# Redesigning a minibinder for a DUF6924 protein

The target is a DUF6924 domain-containing protein from Micrococcales.

Target sequence: MASLPASNDSLLVLSTTGRASEWQTLRDIVRTDTEDGFRAYVTFVDDEVWRGATAEELRDAMPARGSRAAILFAADERTLSEPGFPVLVIDLAEHRPPFRCIAAQLWAVENNLNIANMDWEEFADAVDGTGVYRGF

Starting binder: MDFYEKLKELLERAKNKEEFIKFLEEYYREEGGLFSEKEEKSLDFILFIIREGEESEFKERVEQILRNYKFPRR

Predicted structure:
């Protein structure tokens, strides 16, 4: 039925409601370059149709054309209710189990997985005891 | 010449986005089958984003990508 938009960037999809202030804060963090000039290249998707969507529903909603992204991001209830804004990271390449990444480190995941500089497992195996990658 | 150094050389030689795309396409053809899986995926991604991106932004984007190849691993 609904399809996610085509984009040059990875998508970061809002999938919860009632967290508008936190959603804005997350976007500001993700848009801000690190001290070394890195940032995540994402297109934010804020469409009511994706409220409550699961990782699998979002993955199934990716358009057939117009994306080469290896990963899809979601801002769900956990993302917007926990310190660090742990964004859900969804594998589009091989359907590996998702992990989470704090907003401030999203650039490392986005840059290095999309350019194939690093493997999924390098990040997925570096998560803490709550499943969140916070940097190396 | 390794992959990173080759990309850097091609970027320095290119006068504009169109020429950089042609250099990448030639590199892809010349090396046919010699790329690692990661290198092939990286080239595919770079070509996609550069073709779709703006002329005024392509150098900055590629330079940013090149800096990621130096990203320290765990």
């Amino acid at each position: 039925m609904a399809s996610l938009p085509a984009s040059n960037d990875s998508l970061l999809v809002l999938s919860t409601t009632g967290r508008a202030s936190e959603w804005q804060t997350l976007r500001d963090i993700v848009r801000t370059d690190t001290e070394d000039g890195f940032r995540a290249y994402v297109t934010f998707v804020d469409d009511e149709v994706w409220r409550g969507a699961t990782a699998e529903e979002l993955r199934d909603a990716m358009p057939a054309r117009g994306s080469r992204a290896a990963i899809l991001f979601a801002a769900d209830e956990r993302t917007l209710s926990e310190p660090g804004f742990p964004v859900l990271v969804i594998d589009l390449a091989e359907h590996r189990p998702p992990f989470r990444c704090i907003a401030a480190q999203l650039w490392a995941v986005e840059n290095n997985l999309n350019i194939a500089n690093m493997d999924w497992e390098e990040f997925a195996d570096a998560v803490d005891g709550t499943g969140v990658y916070r940097g190396f | 010449m390794d992959f990173y150094e080759k990309l850097k050389e091609l970027l320095e030689r290119a006068k504009n986005k169109e020429e950089f795309i042609k250099f990448l396409e030639e590199y892809y053809r010349e090396e046919g089958g010699l790329f690692s899986e990661k290198e092939e995926k990286s080239l595919d991604f770079i070509l996609f984003i550069i073709r779709e991106g703006e002329e005024s932004e392509f150098k900055e984007r590629v330079e940013q990508i090149l800096r990621n190849y130096k990203f320290p691993r765990r």

All structures and binding effects described here are computed predictions, not measurements.

## 1. Asn68 to Ile

It would seem that changing the binder's Asn68 to Ile leaves predicted affinity higher. This helix 4 position gives up hydrogen bonds to the target's Asn111 and Asn112, but still touches both, along with Phe38, and now reaches Trp107 and Ile115. That partly greasy patch probably prefers a nonpolar partner. This design becomes the running best.

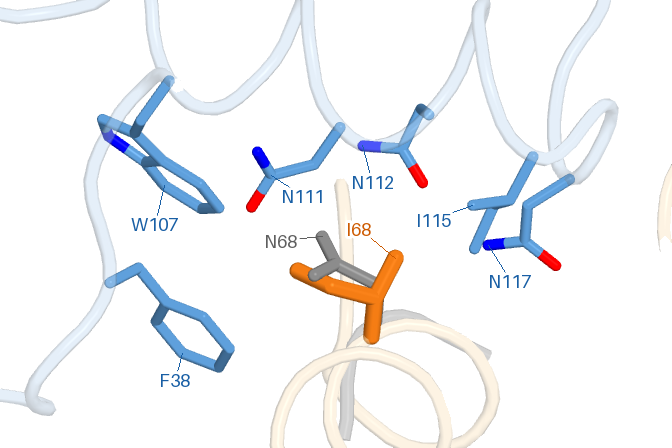
Binder Asn68 (gray) to Ile (orange), with target residues in blue, including Phe38, Trp107 and Ile115. These views use one predicted model apiece and draw its polar contacts as dashes; the text follows the consensus of the predictions, so the two can differ.

## 2. Phe48 to Tyr

In terms of predicted binding, Phe48 to Tyr makes the binder inferior to the running best. On helix 3, phenylalanine lies against the target's loop residues Asn8, Gly66, Ser67 and Arg68. Tyrosine hydrogen-bonds to Asn8 but leaves Gly66 and Ser67, and binder Asp44 loses its salt bridge to target Arg68. The hydroxyl apparently costs more than it adds.

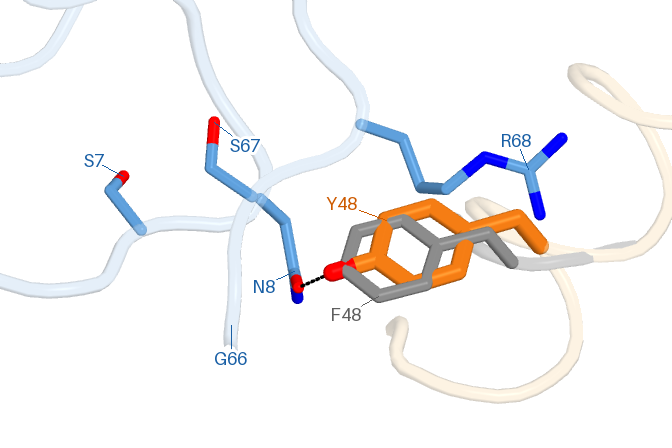
Phe48 to Tyr, with target Asn8, Gly66, Ser67 and Arg68.

## 3. Phe48 to Leu

The predicted interface for Phe48 to Leu is far worse than that of the running best. The binder cannot be placed reliably, so its new contacts are unknown. Leucine is also hydrophobic, which suggests these target loops need the broad, flat ring itself.

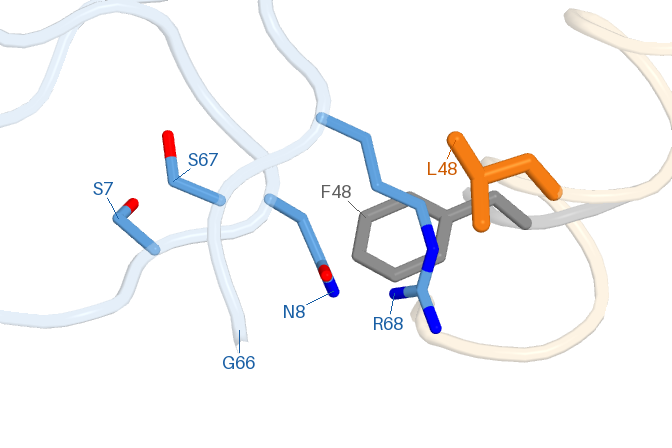
Phe48 to Leu, with target Asn8, Ser67 and Arg68.

## 4. Ser42 to Val, Phe48 to Ala, Arg74 to Leu

After Ser42 to Val, Phe48 to Ala and Arg74 to Leu, the binder is expected to hold on far more loosely than the running best. Val42, on helix 3, loses serine's hydrogen bond to the backbone of target Ile115. Ala48 retains only target Asn8, while Leu74, in the tail, finds target Phe38. The damage cannot be assigned to one substitution.

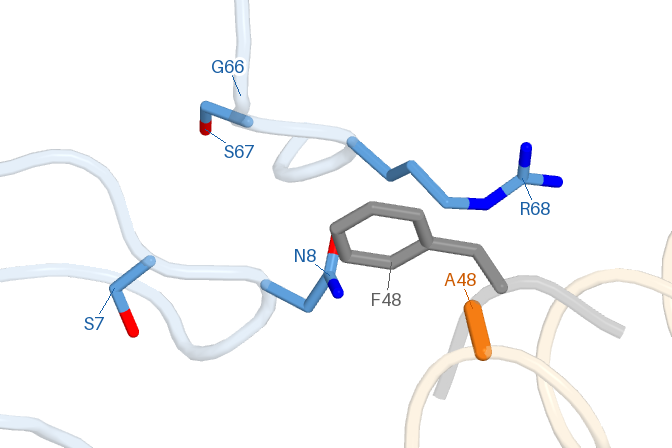
Phe48 to Ala, with target Asn8, Ser67 and Arg68.

## 5. Gln64 to Phe, Ile65 to Val, Arg67 to Trp

Introduced together, Gln64 to Phe, Ile65 to Val and Arg67 to Trp severely impair predicted binding. The original helix 4 residues touch target Tyr41, Ile115 and Phe38 respectively, and the arginine hydrogen-bonds to the backbone of target Asp36. Two new rings may crowd this face, but there is no dependable structure to check.

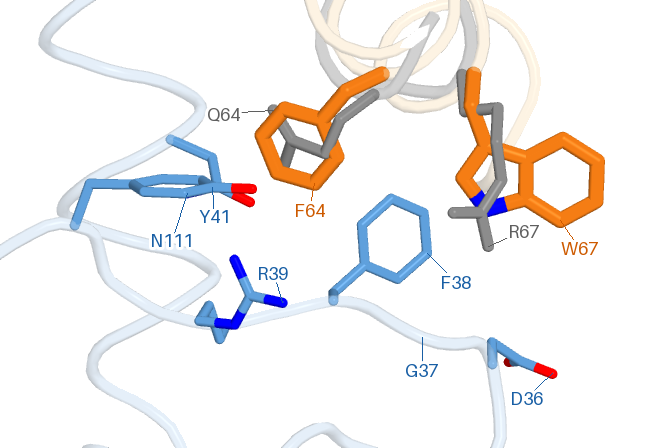
Gln64 to Phe and Arg67 to Trp, with target Asp36, Phe38 and Tyr41.

## 6. Ser42 to Trp, Phe48 to Asp, Ile68 to Met

It would seem that Ser42 to Trp, Phe48 to Asp and Ile68 to Met leave predicted affinity far lower. They add bulk beside target Ile115, swap a ring for a charge near Asn8, and put a flexible chain by Trp107. The binder's position is uncertain, and any of the three could contribute.

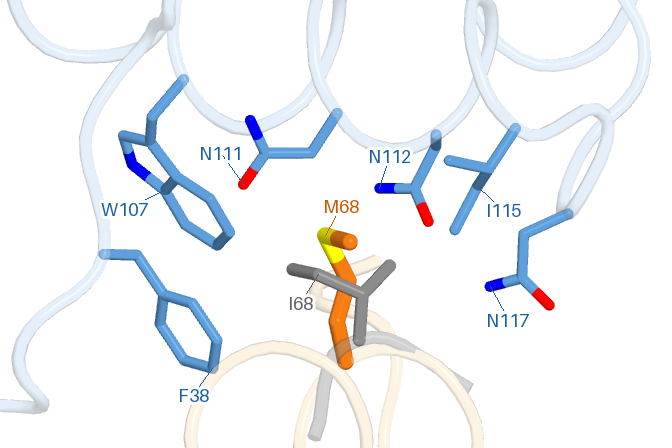
Ile68 to Met, with target Phe38, Trp107 and Asn111.

## 7. Ile65 to Tyr

For predicted binding, Ile65 to Tyr makes the design superior to the running best. Isoleucine touches only target Ile115. Tyrosine keeps that contact, extends to Tyr41, Glu110 and Asn111, and hydrogen-bonds to Glu110. A long ring with a polar tip seems well suited to reaching this carboxylate, and the substitution carries forward.

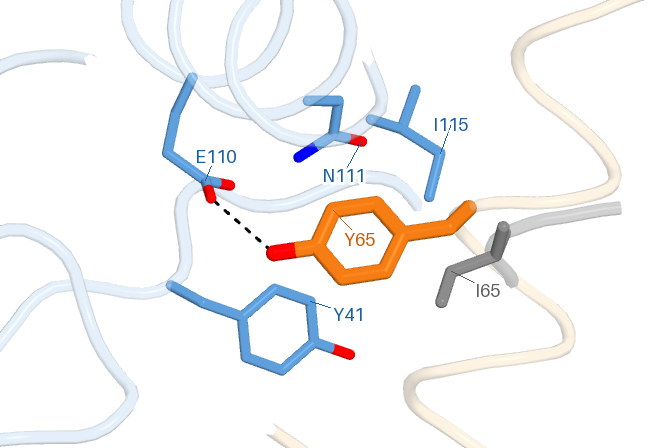
Ile65 to Tyr, with target Tyr41, Glu110, Asn111 and Ile115.

## 8. Phe48 to Trp, Ile49 to Glu, Tyr65 to Phe

With Phe48 to Trp, Ile49 to Glu and Tyr65 to Phe, the computed interface is much worse than the running best's. A larger ring and a charge arrive near target Asn8, while the hydroxyl that bonds to target Glu110 disappears. No trustworthy complex emerges to separate these effects.

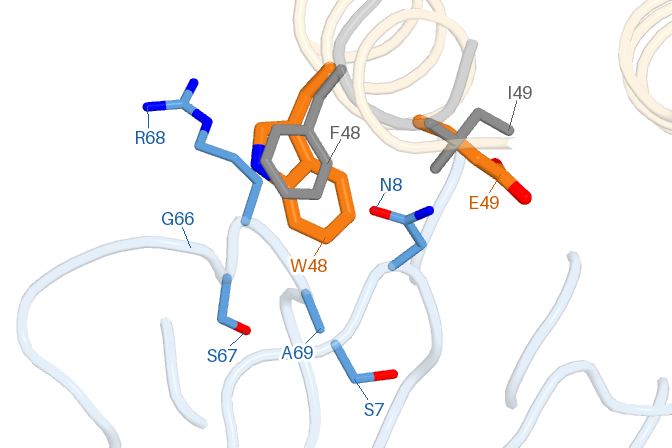
Phe48 to Trp and Ile49 to Glu, with target Asn8, Ser67 and Arg68.

## 9. Ser42 to Ala, Ile68 to Leu, Tyr69 to His

After Ser42 to Ala, Ile68 to Leu and Tyr69 to His, the modelled binder holds on more tightly than the running best. Ala42 rests on target Ile115 without serine's hydrogen bond. Leu68 keeps target Phe38, Asn111 and Asn112 but leaves Trp107 and Asn117, while His69 adds a hydrogen bond to target Asn117. All three carry forward, with their individual contributions unresolved.

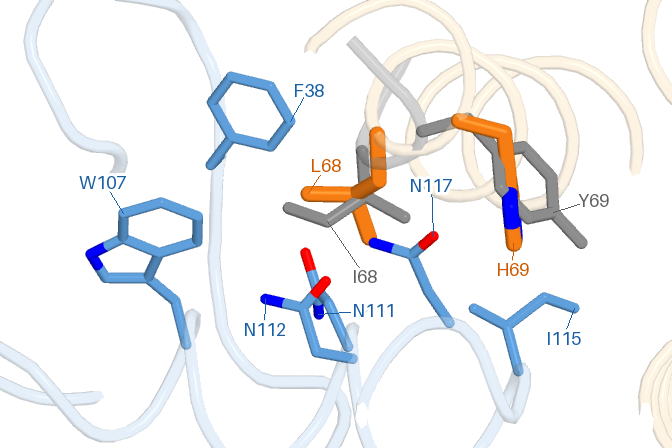
Ile68 to Leu and Tyr69 to His, with target Phe38, Asn112 and Asn117.

## 10. Phe45 to Asp

When introduced into this binder, Phe45 to Asp greatly impairs predicted binding. The helix 3 ring lies against target Arg68 and Asn114. Aspartate could in principle pair with that arginine, but no clear binding arrangement results, suggesting that the ring's packing matters more.

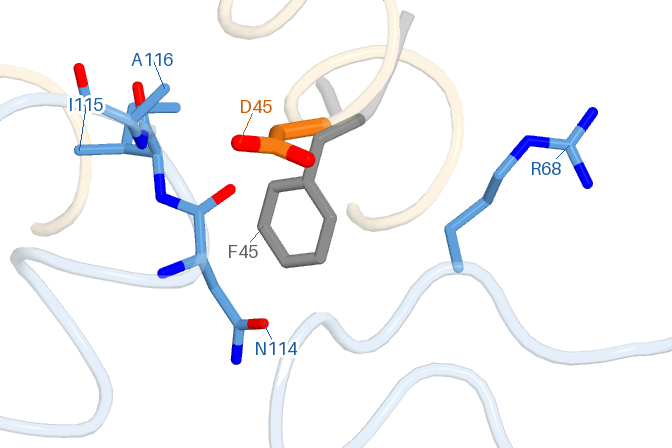
Phe45 to Asp, laid onto the earlier design's pose, with target Arg68 and Asn114.

## 11. Ala42 to Ile, Phe48 to Thr, Gln64 to Met

Ala42 to Ile, Phe48 to Thr and Gln64 to Met appear to leave computed affinity much lower. In the running best, Gln64 hydrogen-bonds to the target's Tyr41, Asn111 and Arg39 backbone, a network methionine cannot reproduce. The design also loses a ring and adds bulk near target Ile115. With its placement unresolved, so is the cause.

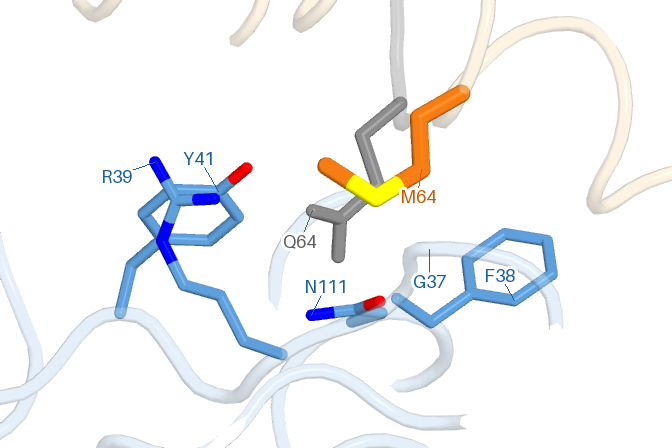
Gln64 to Met, with target Arg39, Tyr41 and Asn111.

## 12. Arg61 to Phe

In terms of expected binding, Arg61 to Phe makes the binder far inferior to the running best. This helix 4 arginine forms a salt bridge with target Asp9, hydrogen-bonds to the Asn8 backbone and touches Tyr41. Phenylalanine can supply neither polar interaction, which may be why it yields no convincing complex.

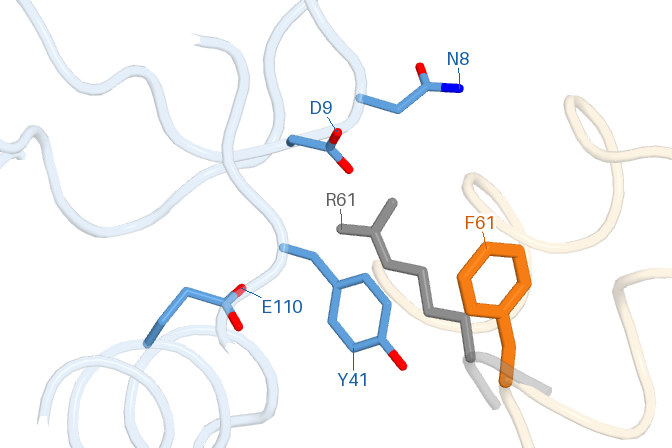
Arg61 to Phe, with target Asn8, Asp9 and Tyr41.

## 13. Tyr65 to Phe

The modelled interface for Tyr65 to Phe is far poorer than that of the running best. Only a hydroxyl is removed, yet the binder no longer docks reliably. This points to the hydrogen bond with target Glu110 as an important part of tyrosine's contribution.

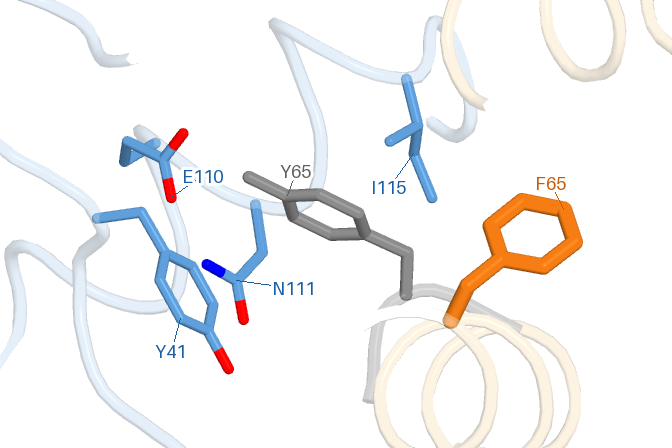
Tyr65 to Phe, with target Glu110, Asn111 and Ile115.

## 14. Tyr65 to Met

After Tyr65 to Met, the binder is predicted to grip more loosely than the running best. Methionine keeps target Ile115 but loses Glu110 and Asn111, again suggesting that the hydrogen bond matters. The contacts do not explain why it does less harm than phenylalanine.

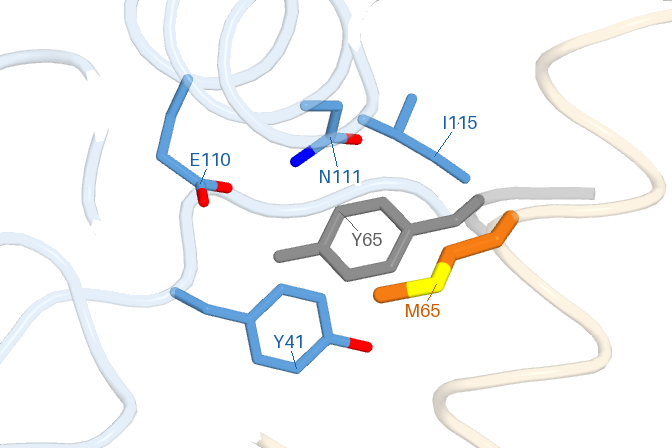
Tyr65 to Met, with target Glu110, Asn111 and Ile115.

## 15. Ala42 to Gly

In this binder, Ala42 to Gly sharply weakens predicted binding. It removes the methyl group resting on target Ile115, and glycine's flexibility may also loosen helix 3. Both explanations are tentative, since the bound structure is uncertain.

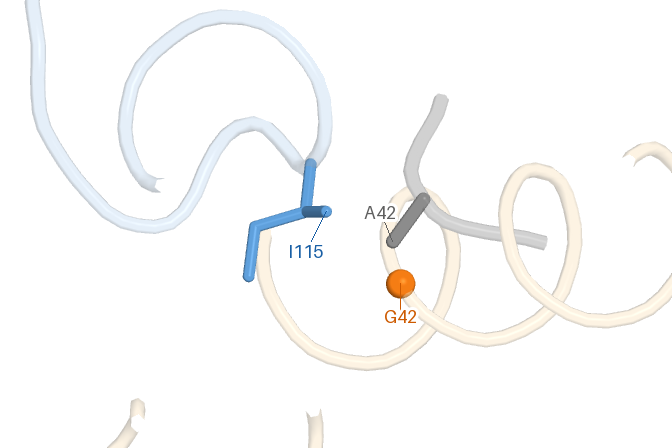
Ala42 to Gly, with target Ile115.

## 16. Arg73 to Ile

It would seem that Arg73 to Ile raises predicted affinity. This tail position gives up a salt bridge to target Glu122 and a hydrogen bond to the Asn117 backbone. Isoleucine keeps target Met118 and gains Trp107, Phe123 and Phe136, a hydrophobic cluster that probably suits it better. Binder Arg74 takes over the salt bridge, and this design becomes the running best.

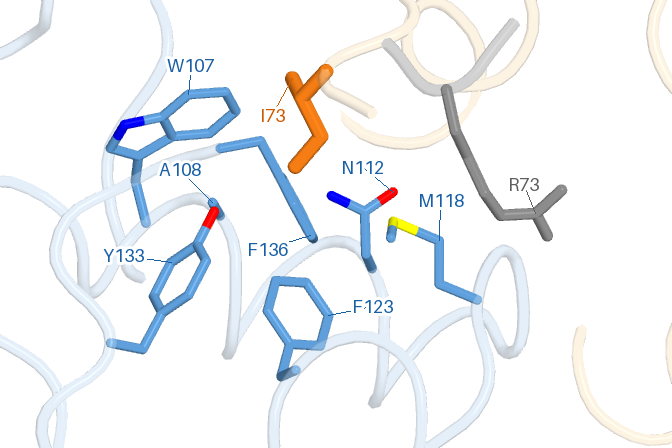
Arg73 to Ile, with the old binder laid onto the new pose, beside target Trp107, Met118, Phe123 and Phe136.

## 17. Tyr4 to His, Phe48 to Tyr, Phe71 to Arg

For modelled binding, Tyr4 to His, Phe48 to Tyr and Phe71 to Arg make the design much inferior to the running best. Tyr4, on helix 1, only grazes the target, whereas the tail's Phe71 lies against target Asp36, Phe38 and Trp107. Tyr48 is unfavorable alone in design 2, and a charge at position 71 may compound that, though the new contacts cannot be established.

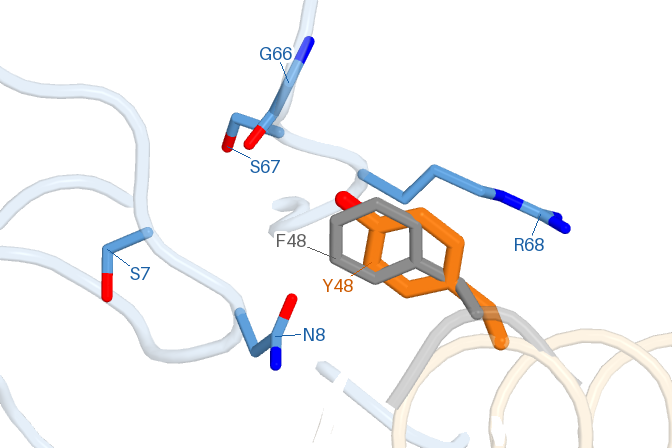
Phe48 to Tyr, with target Asn8, Ser67 and Arg68.

## 18. Gln64 to Arg

The predicted interface for Gln64 to Arg is far worse than the running best's. Arginine merely brushes target Tyr41, losing glutamine's contact with Phe38 and its hydrogen bonds to Arg39, Tyr41 and Asn111. The site seems to need a compact amide that can both donate and accept hydrogen bonds.

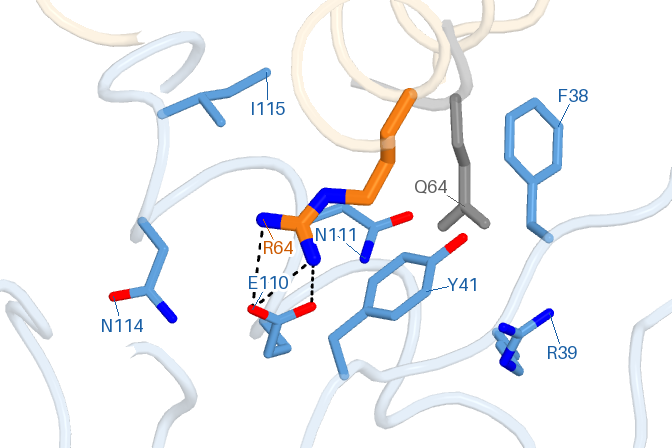
Gln64 to Arg, with target Phe38, Arg39, Tyr41 and Asn111.

## What the predictions favor

The overall best is design 16, predicted to bind far better than the start, with a confidently modelled interface. It carries Ser42 to Ala, Ile65 to Tyr, Asn68 to Leu, Tyr69 to His and Arg73 to Ile.

Final binder: MDFYEKLKELLERAKNKEEFIKFLEEYYREEGGLFSEKEEKALDFILFIIREGEESEFKERVEQYLRLHKFPIR

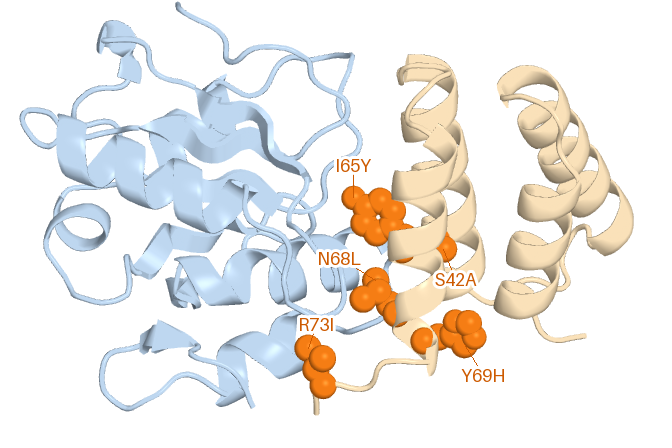
The final complex, with the target pale blue, the binder pale orange and side chains that differ from the start as orange spheres.

On the binder's helix 3, the predictions favor phenylalanines at 45 and 48, both against target Arg68, and a small alanine at 42 against target Ile115. On helix 4, they favor matched polar groups: Arg61 for target Asp9, Gln64 for target Arg39, Tyr41 and Asn111, and Tyr65 for target Glu110. Branched nonpolar side chains suit position 68, beside target Phe38, and position 73, in the cluster around target Trp107.

The predictions argue against glycine at 42, aspartate at 45, losing the charge at 61 and replacing the amide at 64. Even conservative swaps are best avoided where the fit is specific: Phe48 fares worse with a hydroxyl, and Tyr65 far worse without one.